Shaping a nanobody against a bacterial HTH domain

A tyrosine stands out from a helix of our target, an HTH domain-containing protein from a Chloroflexota bacterium, offering both a ring to pack against and a hydroxyl for hydrogen bonding. Every structure and binding outcome we discuss is computed rather than measured.

The target sequence: MARDTIRAVRLVYLYDLLKQEPQSIRDLALQCGVSNDTITRDLVDLQLAPMCLRLRALDGRWTVAEERDG

The starting nanobody: QVQLVESGGGLAQAGGSLRLSCAASGRTFSRYIMAWFRQPPGKEREFVAAGSASGDVAYYADSVKGRFTISRDNAKNTVYLQMNSLKPEDTAVYYCAALLLDANGILGGFDYWGQGTQVTVSS

Co-folded model of the target and the binder:
């Protein structure tokens, strides 16, 4: 069963979107057709291995943080 | 408009390797998420691997993790699938697919698909 196919594509998609510009969880959920809770879990997974991204939020918008972000 | 052409399929022995290529036509290749899917005989098409537009992250189906590697060369408008430690279960038609990063999201699936290339792995 290709059940996890959508999630893998979604994680790559979220990564590319967050690198382009800050995004709210609501906007990401709408673009991906999933719940806010699903996006919240995806953002946790993006910060784990293998990607180990550093994410930050400002005024409810998420983005990829720079390596030495203070 | 993007056209995708796969190559590199063929016959392999179990334990062997193959490298698939997918050449993309058109401008803005760097704006596409690229993925590989496969359709085994008599089964539905299934996800294999997806790579970010920059090529710096990738995700894989559990069945191929550690054996297959997706990569891309944006200067050549080409995405690759390196297939190592091949098993008879990897026998399938392999397709590359492209998804444009834009406001349409991912609900409609991938925008462009190649014609497919056959990979056959004998035991």
């Amino acid at each position: 069963m290709a059940r996890d196919t959508i999630r893998a594509v979604r994680l790559v998609y979220l990564y590319d979107l967050l690198k382009q510009e800050p995004q709210s969880i609501r906007d990401l959920a709408l673009q991906c057709g999933v719940s806010n809770d699903t996006i919240t879990r995806d953002l946790v997974d993006l910060q784990l291995a293998p990607m180990c991204l550093r994410l930050r939020a400002l005024d409810g918008r998420w983005t990829v943080a720079e390596e030495r972000d203070g | 408009q993007v056209q995708l052409v796969e190559s590199g399929g063929g016959l392999a022995q179990a334990g062997g390797s193959l490298r698939l290529s997918c050449a993309a036509s058109g401008r803005t290749f760097s704006r596409y998420i690229m993925a590989w899917f496969r359709q085994p005989p008599g089964k539905e098409r299934e996800f294999v691997a997806a790579g970010s537009a920059s090529g710096d992250v990738a995700y894989y189906a559990d069945s191929v993790k550690g054996r297959f590697t997706i990569s891309r060369d944006n200067a050549k408008n080409t995405v690759y699938l390196q297939m190592n430690s091949l098993k008879p279960e990897d026998t399938a038609v392999y397709y590359c697919a492209a998804l444009l990063l834009d406001a349409n999201g991912i609900l409609g699936g991938f925008d462009y698909w190649g014609q497919g290339t056959q990979v056959t792995v004998s035991s």

Numbering runs sequentially along each chain, without an antibody scheme. Our tyrosine is target Y13, met by the nanobody's CDR1 and CDR3, while CDR2 lies against target Y15, D16 and M51. Each mutant is compared with the parent sequence, meaning the best design so far.

1. Take A50->Y with I106->Y. In CDR2, A50 grazes target V9 and V12; in CDR3, I106 rests against target R10, Y13 and C32. Is this mutant predicted to bind worse? Yes, far worse. No reliable binding arrangement emerges. Two bulky rings may be more than the interface can house, though we cannot blame either alone.

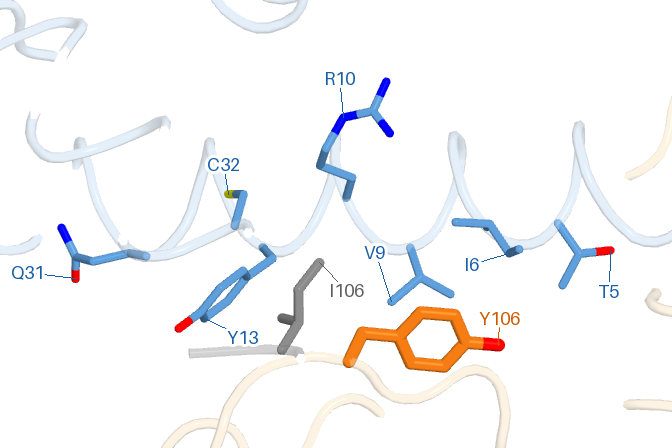
I106->Y near target R10, Y13 and C32, with the old side chain gray, the new one orange and target residues blue. The close-ups each come from a single predicted structure, whose polar contacts are dashed; the discussion ignores those that don't recur across predictions.

2. Consider A53->S with G105->T. The backbone of A53, in CDR2, hydrogen-bonds to target D16, and G105, in CDR3, brushes target Y13 and Q31. Would the pair help or hurt the predicted interaction? Neither, really, so the parent sequence stays. Serine adds a hydrogen bond to D16, and threonine still skims Y13. Perhaps the new bond merely replaces one with water.

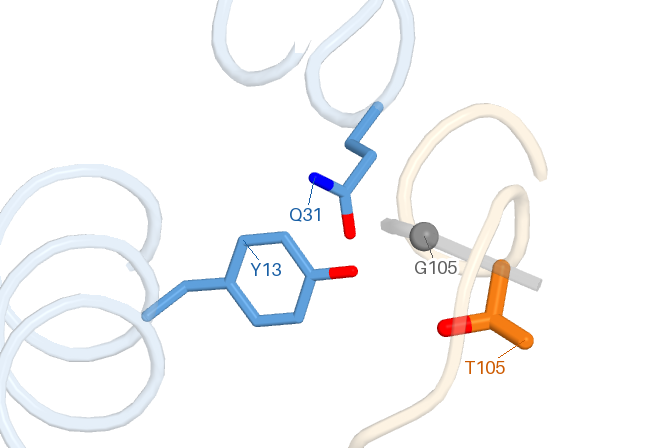
G105->T beside target Y13 and Q31.

3. S52, in CDR2, sits against target Y15. Would an S52->R mutant outcompete the parent sequence? No, it is predicted to lose heavily. The complex cannot be modelled with confidence, so there are no new contacts to read, but arginine is plausibly too long for the space serine occupies.

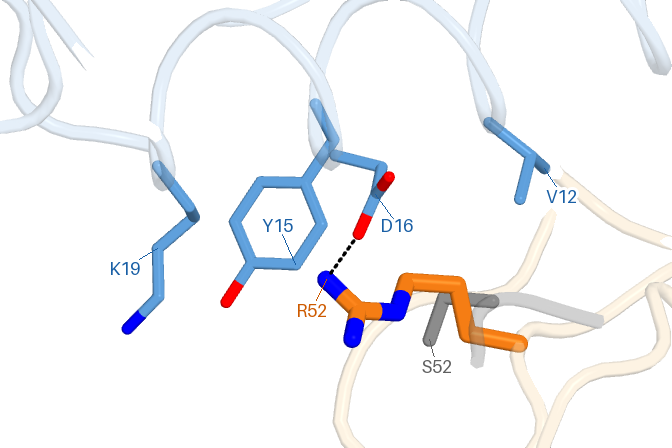
S52->R among target V12, Y15, D16 and K19.

4. L101, in CDR3, leans on target Y13 and D16. Is the L101->V mutant expected to bind worse? No, better, and it becomes the parent sequence. Valine touches target D16 and L17. Shorter and branched closer to the backbone, it may fit more comfortably against this helix while remaining hydrophobic.

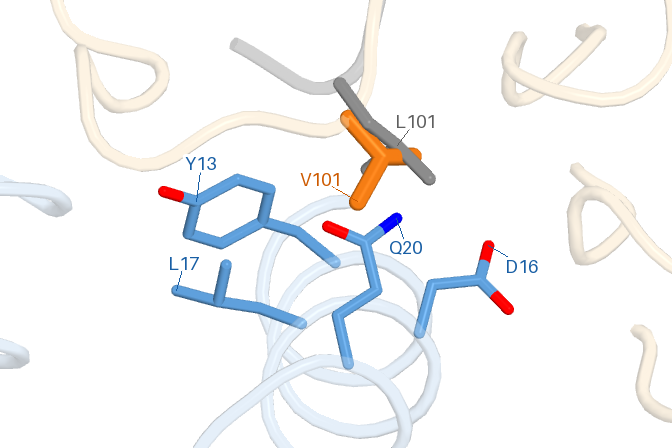
L101->V with target Y13, D16, L17 and Q20.

5. Now pair A53->R with N104->G. A53 holds target D16 through its backbone, while N104, in CDR3, has no lasting contact. Would these changes help or hurt? They help, the prediction says, and both are carried forward. Arginine keeps the backbone bond, packs against D16, forms a salt bridge with it, and hydrogen-bonds to the D16 backbone and to target Q20. Glycine grazes target Y13 and Q31, and binder D102 loses its backbone bond to Y13. A positive charge meeting an acid is an attractive explanation, but neither change is tested alone.

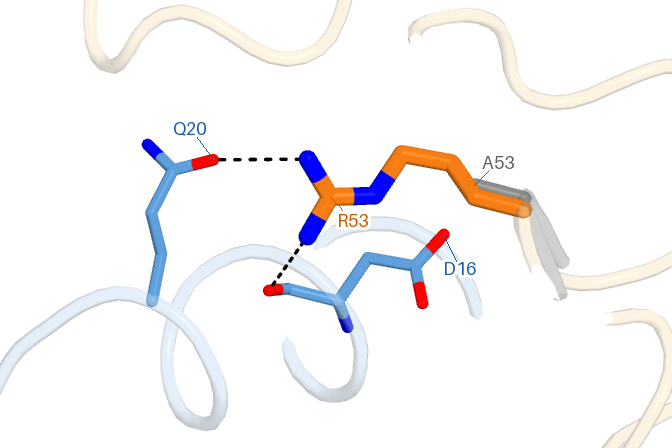
A53->R beside target D16 and Q20.

6. Next come Y59->H and L99->V. Y59, in CDR2, covers a hydrophobic patch of target A8, L11, V12, L46 and M51; L99, in CDR3, just reaches target V9 and Y13. Would this mutant outcompete the parent sequence? No, it is expected to lose by a wide margin. The nanobody shifts, histidine retains only A8, and valine only brushes V9. A smaller, more polar ring probably covers the patch poorly, although the shorter residue at 99 may also cost something.

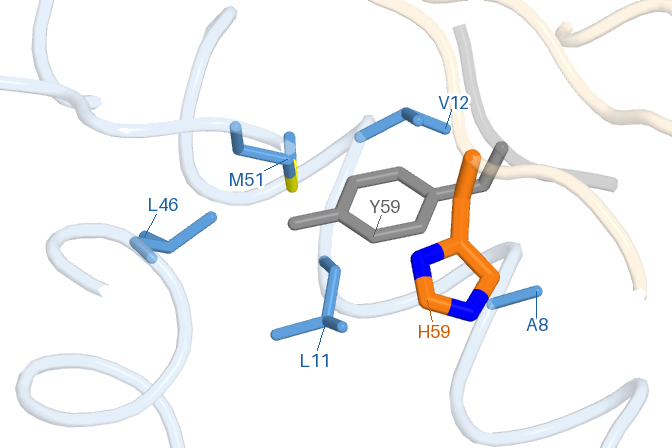
Y59->H with target A8, L11, V12, L46 and M51.

7. Suppose we combine A50->K with Y59->L. A50 lightly touches target V12, and Y59 spans that same patch. Is binding predicted to be worse? Yes, much worse, with no dependable placement of the nanobody. Lysine may bury a charge in a cramped, oily spot, or leucine may lack the reach of tyrosine; we cannot separate the two.

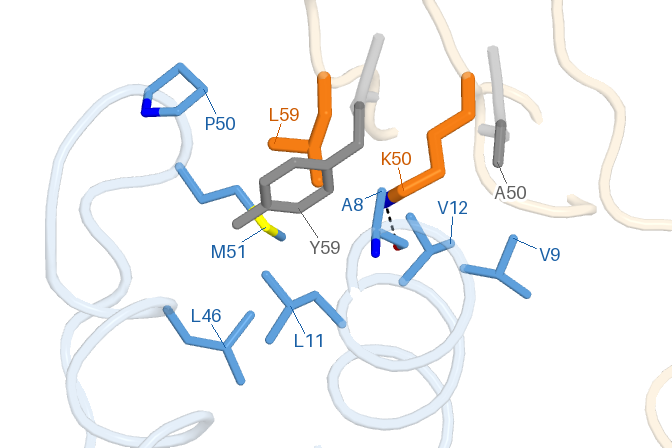
Y59->L and A50->K near target A8, V9, L11, V12 and M51.

8. In the current parent sequence, the backbone of G105 hydrogen-bonds to target Y13. Would G105->I help or hurt? It hurts predicted binding badly. Isoleucine finds no stable contact and the nanobody moves, losing the bond from binder R53 to the target D16 backbone and a backbone bond between binder I106 and target Q31. The loop may now rely on glycine's flexibility. Threonine is tolerated in mutant 2, but that mutant has another change and an earlier parent sequence, where G105 lacks this bond.

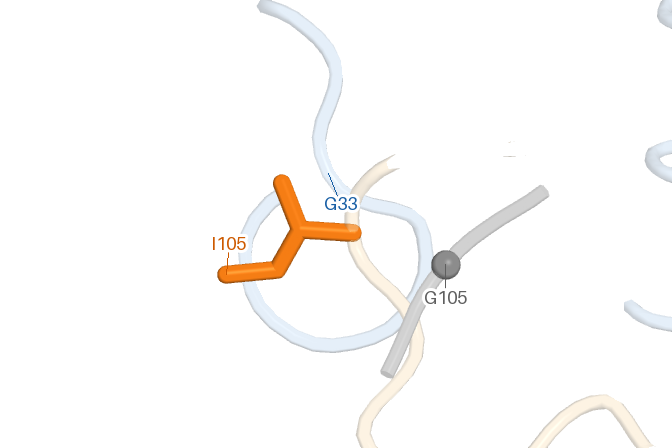
G105->I near target G33, with the old binder laid onto the new pose.

9. Return to L99, which only skims target V9 and Y13. Would L99->T win a contest with the parent sequence? No, it is predicted to fall far behind. Threonine grazes just V9, the nanobody repositions, and binder G105 loses its bond to target Y13. So light a contact hardly explains so large a loss; leucine may instead support the shape of CDR3, which would also fit mutant 6.

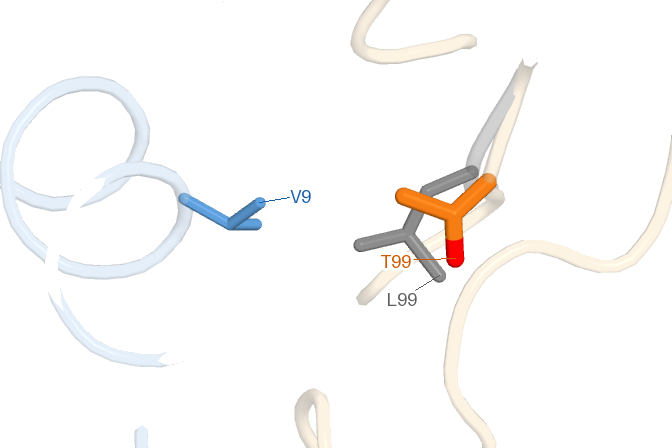
L99->T near target V9, with the old binder superimposed on the new pose.

10. D56, in CDR2, touches and hydrogen-bonds to target Y15 and forms a salt bridge with target K19. Is D56->Y going to weaken predicted binding? No, it improves it, and this mutant becomes the parent sequence. Tyrosine gives up those polar links and lies against target Y15 and L53. Binder V57 gains target V12, and binder I106 gains target V9 while losing its backbone bond to target Q31. Covering hydrophobic surface is plausibly worth more here than a salt bridge that competes with water.

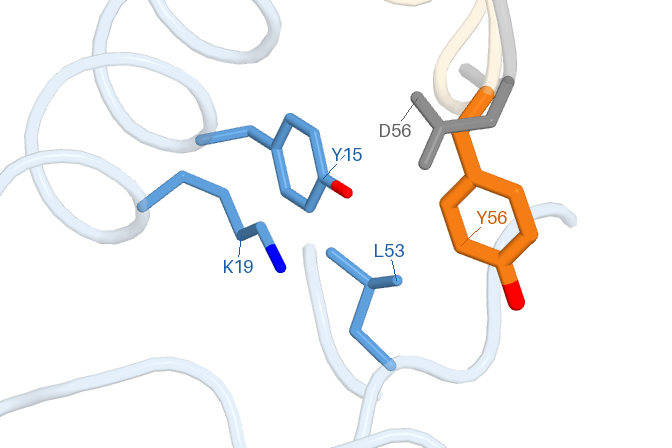
D56->Y with target Y15, K19 and L53.

11. S52 still rests on target Y15. Would S52->N help or hurt the modelled interaction? It hurts, so serine stays. Asparagine leaves Y15, touches target V12 and D16, and hydrogen-bonds to D16. An extra bond need not be a gain: the larger amide may crowd an acid already engaged by binder R53.

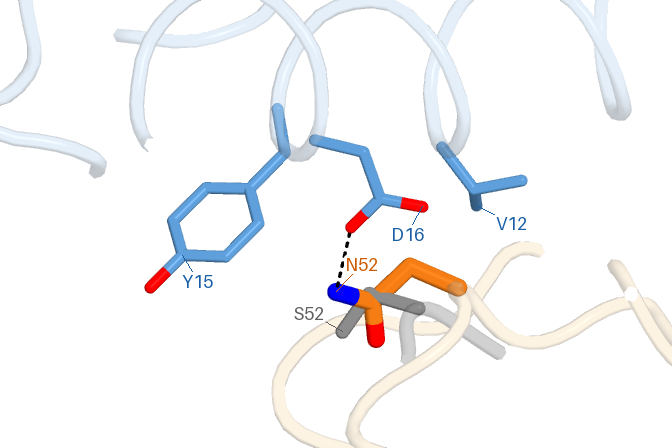
S52->N among target V12, Y15 and D16.

12. Now join S52->N to Y56->W. Both original residues contact target Y15, and Y56 also reaches target L53. Would this mutant outcompete the parent sequence? No, the predicted loss is large. Asparagine behaves as before, tryptophan keeps only Y15, and binder R53, V57 and Y59 lose their packing against target Q20, L53 and L46, respectively. Since S52->N alone costs less, tryptophan seems to add harm, perhaps because its double ring fits poorly.

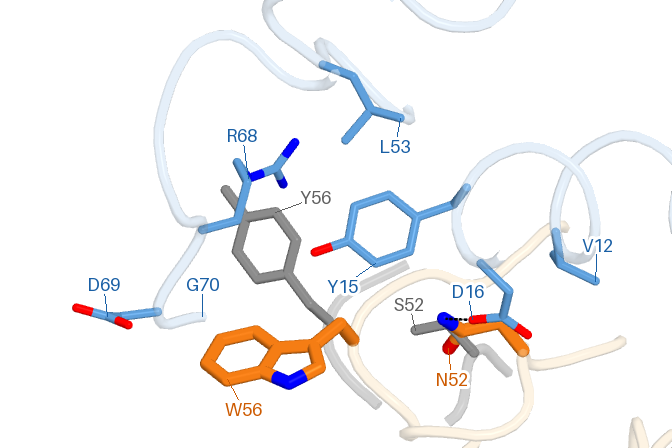
S52->N and Y56->W with target V12, Y15, D16 and L53.

13. Try I33->V with V57->G. I33, in CDR1, presses on target V12 and Y13; V57, in CDR2, nestles among target V12, Y15, M51 and L53. Is this mutant expected to bind worse? Yes, far worse. No convincing complex appears. Both changes remove hydrophobic bulk from the middle of the interface, and glycine may also loosen CDR2, but their shares are unknown.

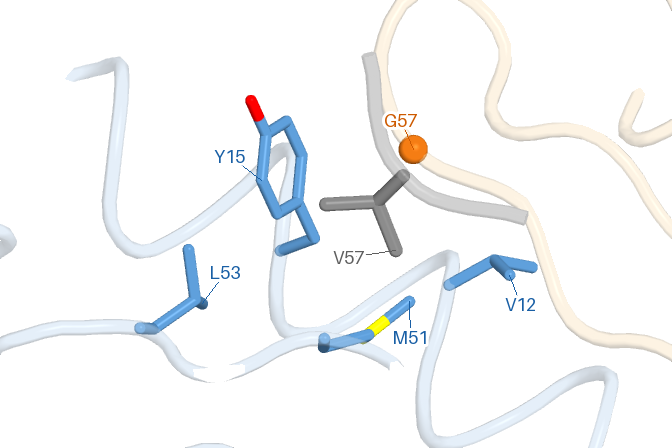
V57->G with target V12, Y15, M51 and L53.

14. Consider S52->P with G104->E. S52 contacts target Y15, while G104 brushes target Y13 and Q31. Would the pair help or hurt? It hurts severely in the prediction, leaving the nanobody's placement uncertain. Proline might distort CDR2, or glutamate might disturb the CDR3 turn; without contacts, these remain guesses.

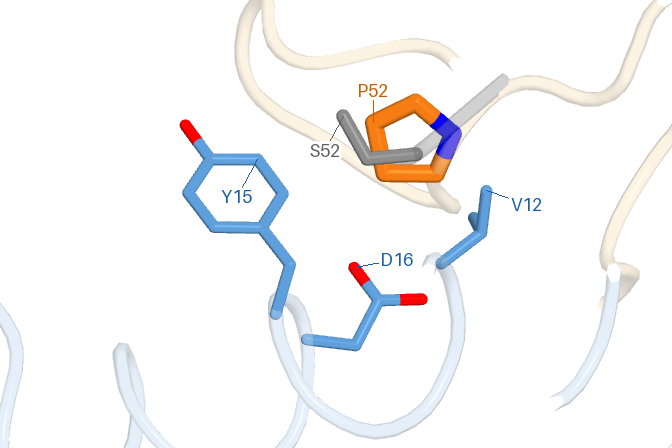
S52->P near target V12, Y15 and D16.

15. I106 lies against target V9, R10, Y13 and C32. Would I106->M outcompete the parent sequence? Plausibly not; they are predicted to be evenly matched, and isoleucine stays. Methionine keeps those partners and restores the backbone bond to target Q31, while binder L99 settles against target Y13. The site seems to accept either hydrophobic chain, with methionine's flexibility perhaps offsetting its gains.

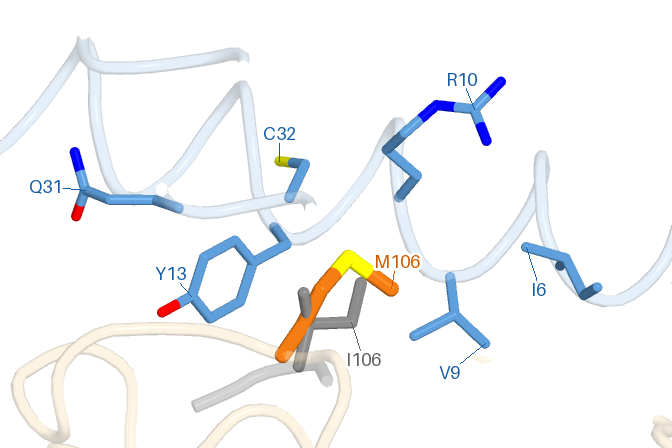
I106->M with target V9, R10, Y13, Q31 and C32.

16. G105 bonds through its backbone to target Y13. Is a G105->S mutant predicted to bind worse? Yes, by a lot. Serine has no persistent contact. New contacts form with target T5, I6 and R7, but binder F47 leaves target V9 and binder R53 loses part of its hold on target D16 and Q20. With serine failing as isoleucine does, backbone freedom seems to matter more than side-chain size in this version of the loop.

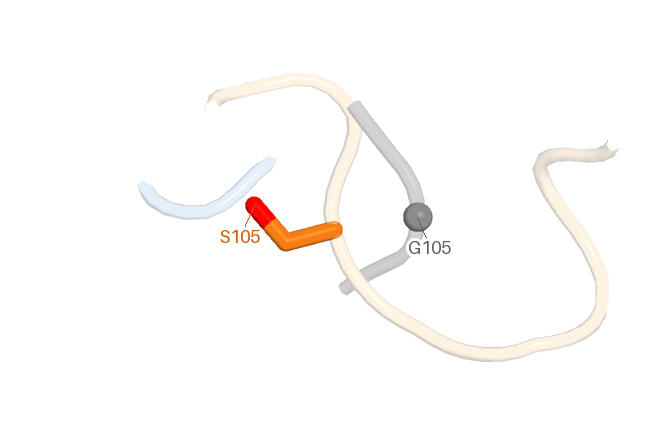
G105->S, with the old binder laid onto the new pose and no target residue close enough to draw.

The best design overall is mutant 10, which carries L101->V, A53->R, N104->G and D56->Y. It is predicted to bind far better than the starting nanobody, and its interface is modelled with confidence.

Its sequence: QVQLVESGGGLAQAGGSLRLSCAASGRTFSRYIMAWFRQPPGKEREFVAAGSRSGYVAYYADSVKGRFTISRDNAKNTVYLQMNSLKPEDTAVYYCAALLVDAGGILGGFDYWGQGTQVTVSS

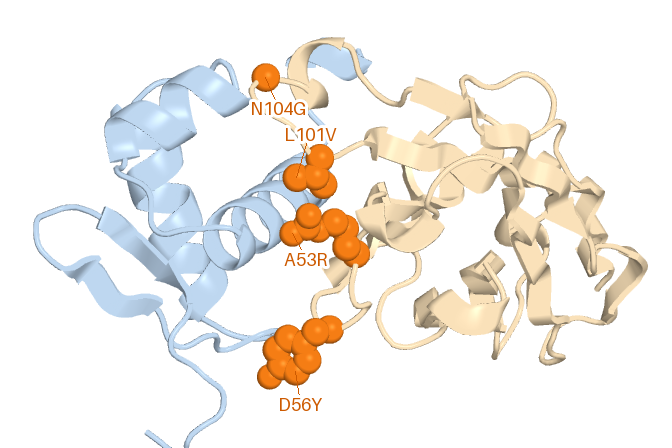
The whole final complex, with the target pale blue, the binder pale orange and side chains that differ from the start as orange spheres.

So what does this target want? The predictions favor broad hydrophobic coverage: binder Y59 over target A8, L11, L46 and M51, binder Y56 and V57 around target Y15 and L53, and binder I33 on target V12 and Y13. Around that central Y13, they favor a CDR3 with compact valine at 101, leucine at 99, isoleucine or methionine at 106, and glycine at 105, whose backbone bonds to the tyrosine, as that of D102 again does in the final design. At target D16 and Q20, they favor a long, positive arginine at binder position 53, with the caveat that it arrives together with G104.

The predictions argue against replacing the binder's small S52, shortening L99, enlarging Y56 to tryptophan, or giving position 105 a side chain in the final loop. More tentatively, since these changes come only in pairs, they discourage bulk at binder position 50, tyrosine at 106, and smaller residues at 33, 57 and 59.